Interviewer: The target is a helix-turn-helix domain-containing protein from Cupriavidus sp. amp6.

Target sequence: MKCTIELNDVEKRTLQELALGHPYEDFRARGQGMVLLDAGQRVHEIATQLDVSKKTVYNWMNAWREKGLCGLLNGHKGGRPRSLSEDM

Starting nanobody, numbered sequentially: QVQLVESGGGLVQAGGSLRLSCAASGRTSGILPMGWFRQAPGKERDIVAAIFLASGVTYYADSVKGRFTISRDNAKNTVYLQMNSLKPEDTAVYYCNAQYRPDGKFSLRESWGQGTQVTVSS

Structure prediction before any mutation:
């Protein structure tokens, strides 16, 4: 089984919007992971950049392969909402 | 923490061009995507364009594709938005955004610039 993700144009747009615009950080992180996988980055590098385990990245890949976007959005964590003033 | 400083906004005639800059400072080694959102009066803040600094992968909203180009200078921790063929509907405050992982933290954080006004007259 290939360890790569290949997205069509609609899927790329949807995941880029998740990665950049979703109010919850966990969903942004998942979107960012998928965008980086499609761009050819290695799972280890993605795990380090996003501060998650390699297993978590593989779980995102599998969830996408099984159920697409619905698979990625079935996670347990919502994360912290987006804030304009954080770290001021 | 990451601080962002935008520049390059202003008043321009329709059909004209502007170039926005956003310089990041602070703990910049953990920055993942950088880009711009914009907010017109009475509207929600919407994504315009973004770039993942390590890979160079870019995103453009449909309304700006072909007219705007995002680019990076990783040595300066700066991204640029070249805005060509500007239309009155591009009038908005443009906010730089960066998402980054702080050392030793679990969560992805983000920083926003103060915003720069772009006004396109007809």
């Amino acid at each position: 089984m290939k360890c790569t993700i290949e997205l069509n144009d609609v899927e790329k747009r949807t995941l880029q919007e998740l990665a950049l615009g979703h109010p919850y950080e966990d969903f942004r992180a998942r979107g960012q992971g998928m965008v980086l996988l499609d761009a050819g980055q290695r799972v280890h590098e993605i795990a380090t950049q996003l501060d998650v385990s390699k297993k978590t990245v593989y779980n995102w890949m599998n969830a996408w392969r099984e159920k697409g976007l619905c698979g990625l959005l079935n996670g347990h964590k919502g994360g912290r909402p987006r804030s304009l003033s954080e770290d001021m | 923490q990451v601080q962002l400083v935008e520049s390059g906004g202003g008043l321009v005639q329709a059909g004209g061009s502007l170039r926005l800059s956003c310089a990041a400072s602070g703990r910049t080694s953990g920055i993942l995507p950088m880009g711009w959102f914009r907010q017109a009066p009475g509207k929600e803040r919407d994504i315009v364009a973004a770039i993942f600094l390590a890979s160079g992968v870019t995103y453009y909203a449909d309304s700006v594709k072909g007219r705007f180009t995002i680019s990076r200078d990783n040595a300066k921790n700066t991204v640029y938005l070249q805005m060509n063929s500007l239309k009155p509907e591009d009038t908005a405050v443009y906010y730089c955004n960066a998402q980054y992982r702080p050392d030793g933290k679990f969560s992805l954080r983000e920083s926003w610039g103060q915003g720069t006004q772009v006004t396109v007259s007809s």

Designer: Every structure and effect here is predicted, and none comes from a binding measurement.

Interviewer: Would L108R, in CDR3, be expected to raise or lower binding?

Designer: Neither, most likely. The binder's Leu108 rests against target Arg28 and Ala29. Arginine keeps the Ala29 contact, hydrogen-bonds through its backbone to target Glu25 and reaches the backbone of target Leu50. Elsewhere, binder Tyr59 loses its hydrogen bond to target Glu17. Gains and losses seem to cancel, so leucine stays.

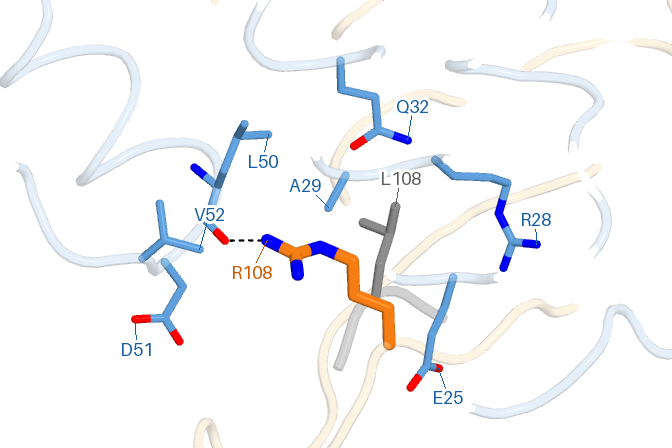
L108R near target Glu25, Arg28, Ala29 and Leu50, with the old side chain gray, the new one orange and target residues blue. These views use one predicted model apiece and draw its polar contacts as dashes; only those that persist from model to model count as bonds in the text.

Interviewer: What is the verdict on F52A, in CDR2?

Designer: Predicted to be detrimental. The binder's Phe52 covers Gln32, Val35 and Leu36 on a target helix. With alanine, no reliable complex emerges, probably because a methyl group cannot cover that largely nonpolar patch.

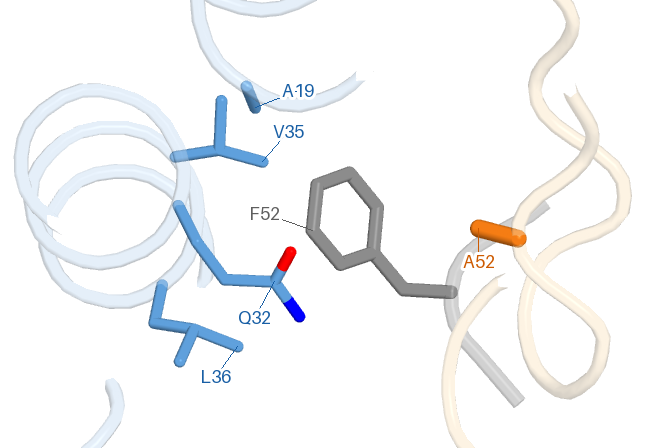
F52A beside target Gln32, Val35 and Leu36.

Interviewer: Suppose I claim that S107V is predicted to bind better than the parent sequence. Do you agree?

Designer: No, predicted binding is about equal. Serine and valine at this CDR3 position both only graze target Glu25, so the swap has little to act on. Serine stays.

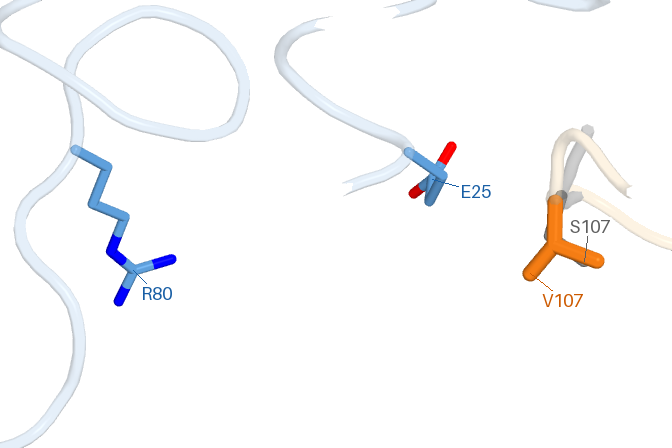
S107V with target Glu25 and Arg80.

Interviewer: Is L108F expected to be a poorer binder?

Designer: No, it is modelled as equivalent. The ring keeps leucine's contact with target Ala29 and exchanges Arg28 for Glu25 and Gln32. Extra bulk brings no apparent advantage, and the parent sequence stands.

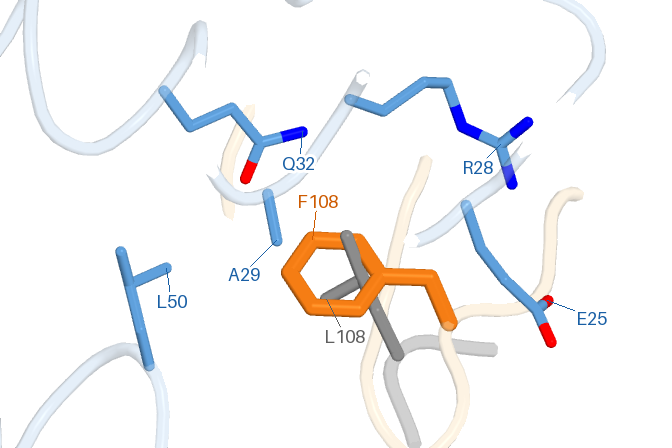
L108F among target Glu25, Arg28, Ala29 and Gln32.

Interviewer: Is F106P predicted to raise or lower binding?

Designer: It is expected to raise it. Both residues merely brush target Asp51, so contacts don't explain the gain. Proline restricts the backbone and may help CDR3 hold a useful shape. F106P joins the parent sequence.

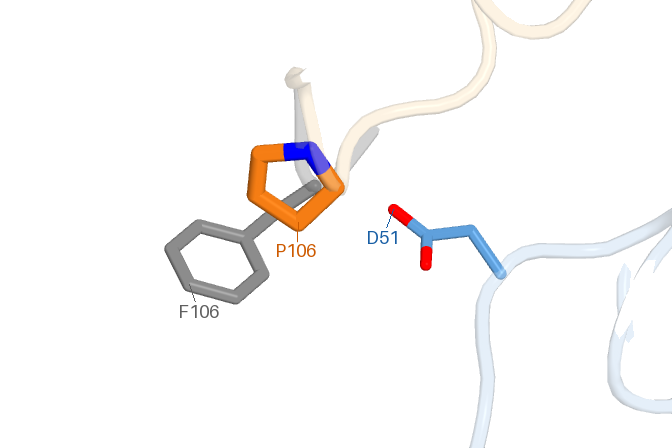
F106P near target Asp51.

Interviewer: How do you judge F52L/R101S/K105F?

Designer: Strongly detrimental in the predictions, with no dependable binding pose. In the current parent sequence, binder Phe52 lies against target Ala19, Leu20 and Val35. Binder Arg101 contacts target Leu50 and Asp51 and hydrogen-bonds to the Leu50 backbone, while binder Lys105 hardly reaches Asp51. Shrinking the first two could strip away useful packing, but this mutant cannot single out any edit.

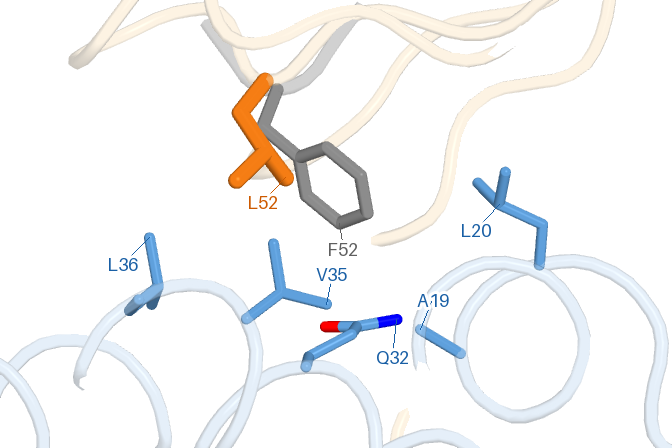
F52L near target Ala19, Leu20 and Val35, with the mutant overlaid on the parent sequence's pose.

Interviewer: Would you agree that R101D improves on the parent sequence?

Designer: No, it is predicted to bind far worse, and no convincing pose remains. Where arginine lies along target Leu50 and Asp51, aspartate would put a negative charge beside a nonpolar side chain and another acid. That mismatch is a plausible cause.

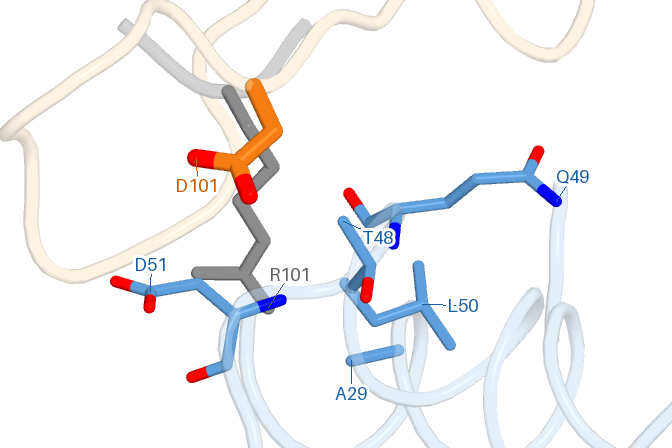
R101D beside target Gln49, Leu50 and Asp51.

Interviewer: Is Y59K, in CDR2, modelled as a poorer binder?

Designer: Yes, a much poorer one by prediction. The binder's Tyr59 spreads across target Arg13, Gln16, Glu17 and Leu20 and hydrogen-bonds to Glu17. The lysine mutant finds no clear pose. Lysine might pair with Glu17, but it lacks the ring's broad face and brings positive charge near Arg13.

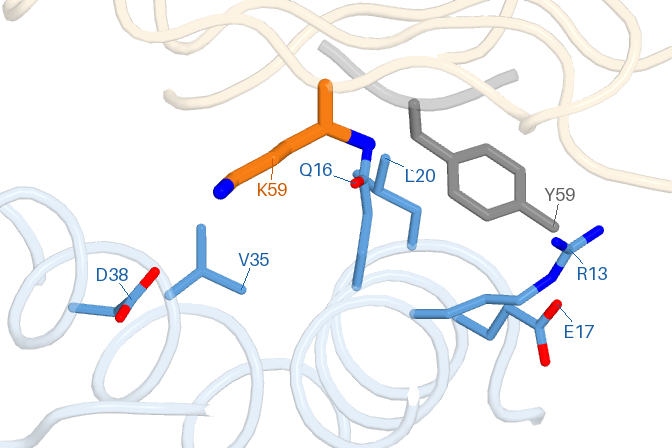
Y59K against target Arg13, Gln16, Glu17 and Leu20.

Interviewer: Which way would P33R, in CDR1, move predicted binding?

Designer: Sharply down, most likely. The binder's compact Pro33 nestles against target Leu20 and Gln32. With arginine, the complex cannot be placed reliably, which suggests this spot does not accommodate a long, charged side chain.

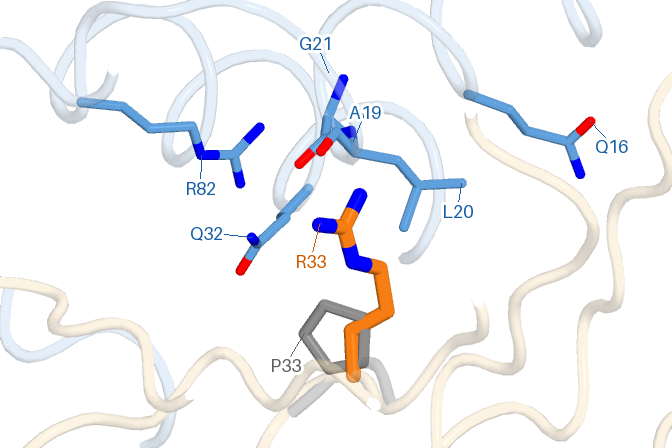
P33R near target Leu20 and Gln32, with the mutant overlaid on the parent sequence's pose.

Interviewer: And the verdict on R101P?

Designer: Predicted to be highly beneficial. Proline gives up arginine's hydrogen bond to the target Leu50 backbone yet still sits against Leu50 and Asp51. Its neighbors adjust: binder Leu32 gains target Gln32, binder Phe52 gains target Gln16, and binder Gln99 bonds to the target Leu20 backbone, while binder Pro33 and Gln99 let go of Gln32. Positive charge therefore looks unnecessary here. A compact, uncharged ring may suit Leu50 and steady the loop, neither of which aspartate would do. R101P is carried forward.

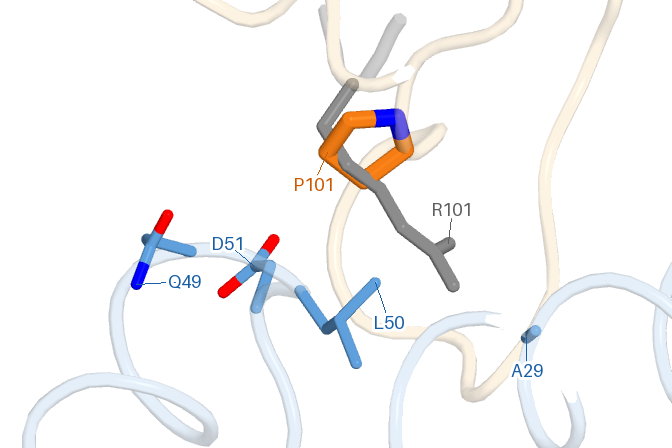
R101P beside target Leu50 and Asp51.

Interviewer: I propose that V57T/D103P/G104F beats the parent sequence. Agree or disagree?

Designer: Agree, it is predicted to bind better. Binder position 57 only skims target Gln16 either way, and position 104 keeps its backbone hydrogen bond to target Asp51. D103P removes a negative charge close to Asp51. Relief of that repulsion is a reasonable explanation, but the edits arrive together, so none can take the credit. All three enter the parent sequence.

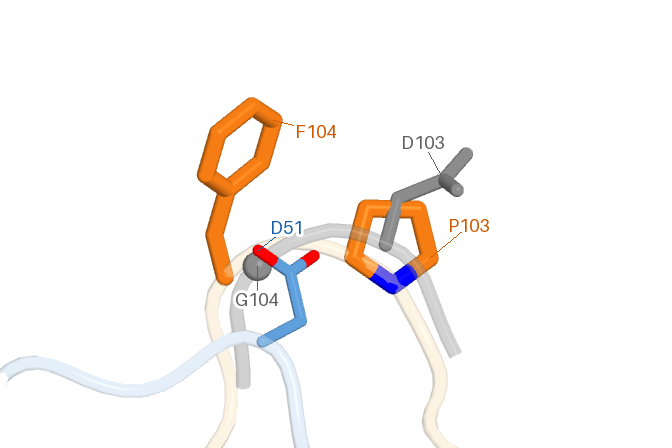
D103P and G104F near target Asp51.

Interviewer: Is P103K/F104Y/L108F predicted to be a poorer binder?

Designer: Yes, as modelled. Binder Lys103, like proline, scarcely meets target Asp51 and forms no salt bridge. Binder Tyr104 loses the backbone hydrogen bond to Asp51. Binder Phe108 keeps leucine's backbone bonds to target Glu25 and Arg28 but trades packing against Arg28 for target Leu50. This mutant alone cannot apportion the loss, and it is dropped.

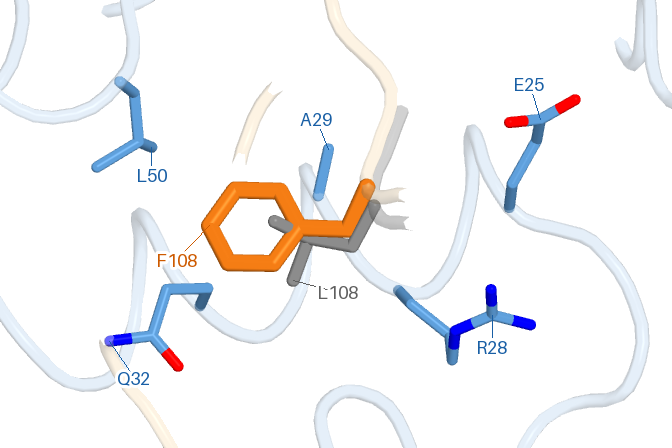
The L108F edit of this mutant, with target Glu25, Arg28, Ala29, Gln32 and Leu50.

Interviewer: Would L32V, in CDR1, be expected to raise or lower binding?

Designer: It is predicted to lower it considerably. The binder's Leu32 spans target Gln32 and Leu50, whereas the shorter valine reaches only Leu50. Binder Pro33 and Gln99 regain Gln32, but binder Phe52 loses target Gln16 and Ala19, and Gln99 loses its bond to the Ala19 backbone. Leucine's reach appears to help seat the surrounding loops.

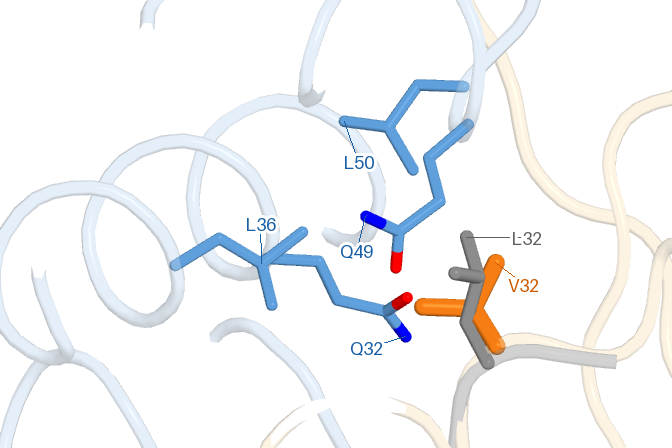
L32V with target Gln32 and Leu50.

Interviewer: What is your verdict on Q99L, in CDR3?

Designer: Severely detrimental, by prediction, leaving no trustworthy pose. The binder's Gln99 hydrogen-bonds to the backbones of target Ala19 and Leu20 and to target Arg28, which it also leans against. Leucine is similar in size but has no amide, so it would probably leave those polar groups without a partner.

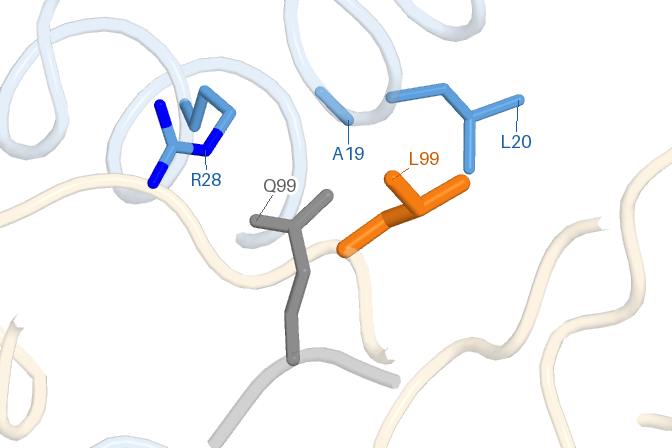
Q99L near target Ala19, Leu20 and Arg28, with the mutant overlaid on the parent sequence's pose.

Interviewer: Say I claim that L108F alone betters the current parent sequence. Do you agree?

Designer: No, predicted binding is worse. The backbone bonds to target Glu25 and Arg28 survive, but the ring packs against target Leu50 instead of Arg28, and binder Leu32 loses its own contact with Leu50. This edit was neutral earlier, so the remodelled loop may have less room for a ring. It could also account for some of the decline with P103K/F104Y/L108F.

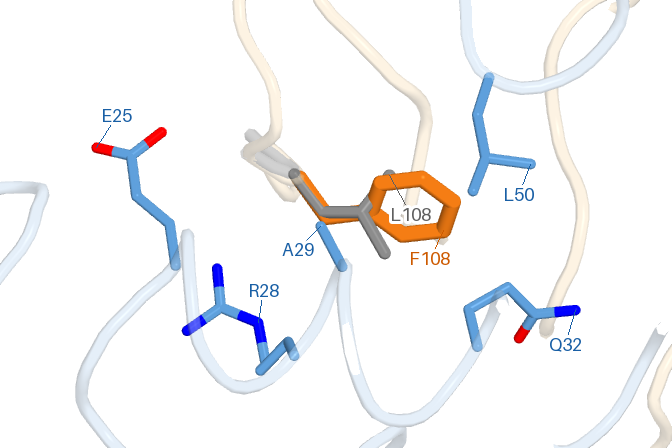
L108F on its own, among target Arg28, Ala29, Gln32 and Leu50.

Interviewer: Is E110Q, in CDR3, expected to give a poorer binder?

Designer: No, an equivalent one in the predictions. The binder's Glu110 forms a salt bridge with target Arg82, while glutamine settles against target Arg28 instead. Binder Leu32 also picks up target Gln49, and binder Leu108 picks up target Leu50. The salt bridge seems replaceable, but with no net gain, glutamate stays.

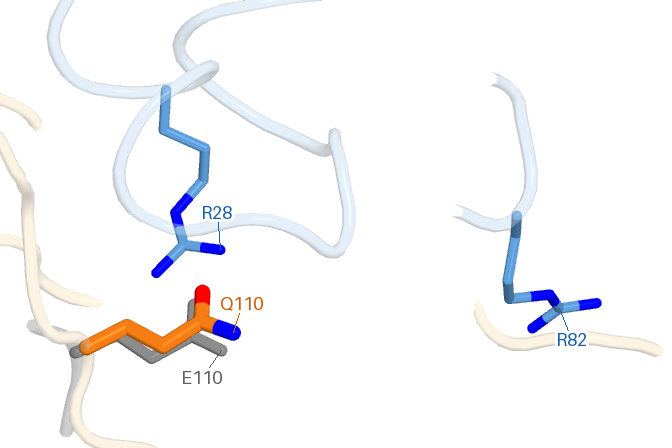
E110Q with target Arg28 and Arg82.

Interviewer: Is L108K predicted to raise or lower binding?

Designer: It is expected to lower it by a lot. The binder's Leu108 lies against target Arg28, Ala29 and Gln32, with backbone bonds to Glu25 and Arg28. Lysine holds no lasting target contact, and binder Leu32, Tyr59 and Gln99 lose interactions too, despite some gains elsewhere. Charge near Arg28 may contribute, yet arginine was tolerated in the starting design. The site may have become more selective as CDR3 changed.

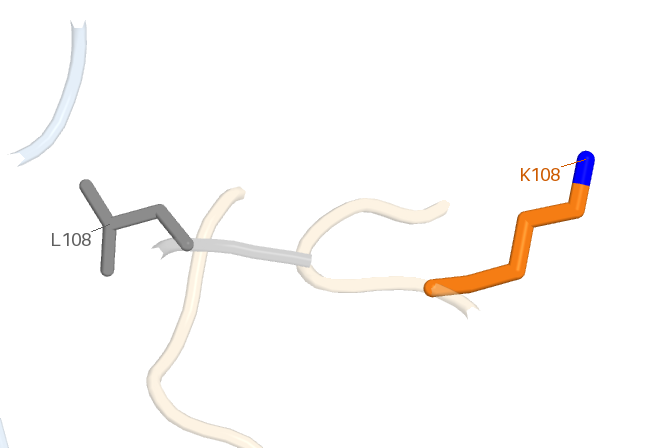
L108K, with the parent sequence overlaid on the mutant's pose and no target residue near enough to draw.

Interviewer: Which design comes out best overall?

Designer: The one carrying V57T/R101P/D103P/G104F/F106P. It is predicted to bind far better than the starting design, with a confidently modelled interface.

Its sequence is: QVQLVESGGGLVQAGGSLRLSCAASGRTSGILPMGWFRQAPGKERDIVAAIFLASGTTYYADSVKGRFTISRDNAKNTVYLQMNSLKPEDTAVYYCNAQYPPPFKPSLRESWGQGTQVTVSS

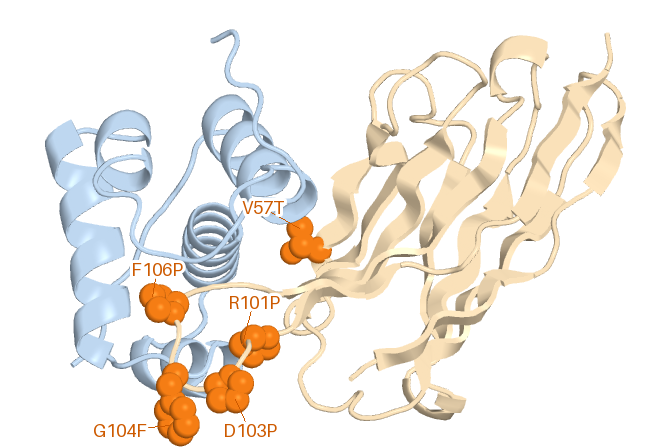
The whole final complex, with the target pale blue, the binder pale orange and side chains that differ from the start as orange spheres.

Interviewer: What does this target want from a binder?

Designer: The predictions favor aromatic cover for its helices: binder Phe52 over target Ala19, Leu20 and Val35, and binder Tyr59 along target Arg13, Gln16, Glu17 and Leu20. They favor the binder's compact Pro33 against target Leu20, a leucine at binder position 32 to span target Gln32 and Leu50, and an amide at binder position 99 to bond with target Arg28 and the nearby backbone.

In CDR3, they favor proline at 101 against target Leu50, proline at 106, and leucine at 108 against target Arg28, Ala29 and Gln32. Binder Thr57, Pro103 and Phe104 are supported only as a set, while binder positions 107 and 110 tolerate the swaps tried.

They disfavor acidic residues near target Asp51, shorter side chains at binder positions 32 and 52, arginine at 33, lysine at 59 and a nonpolar replacement at 99. Once CDR3 is remodelled, they also disfavor phenylalanine or lysine at 108.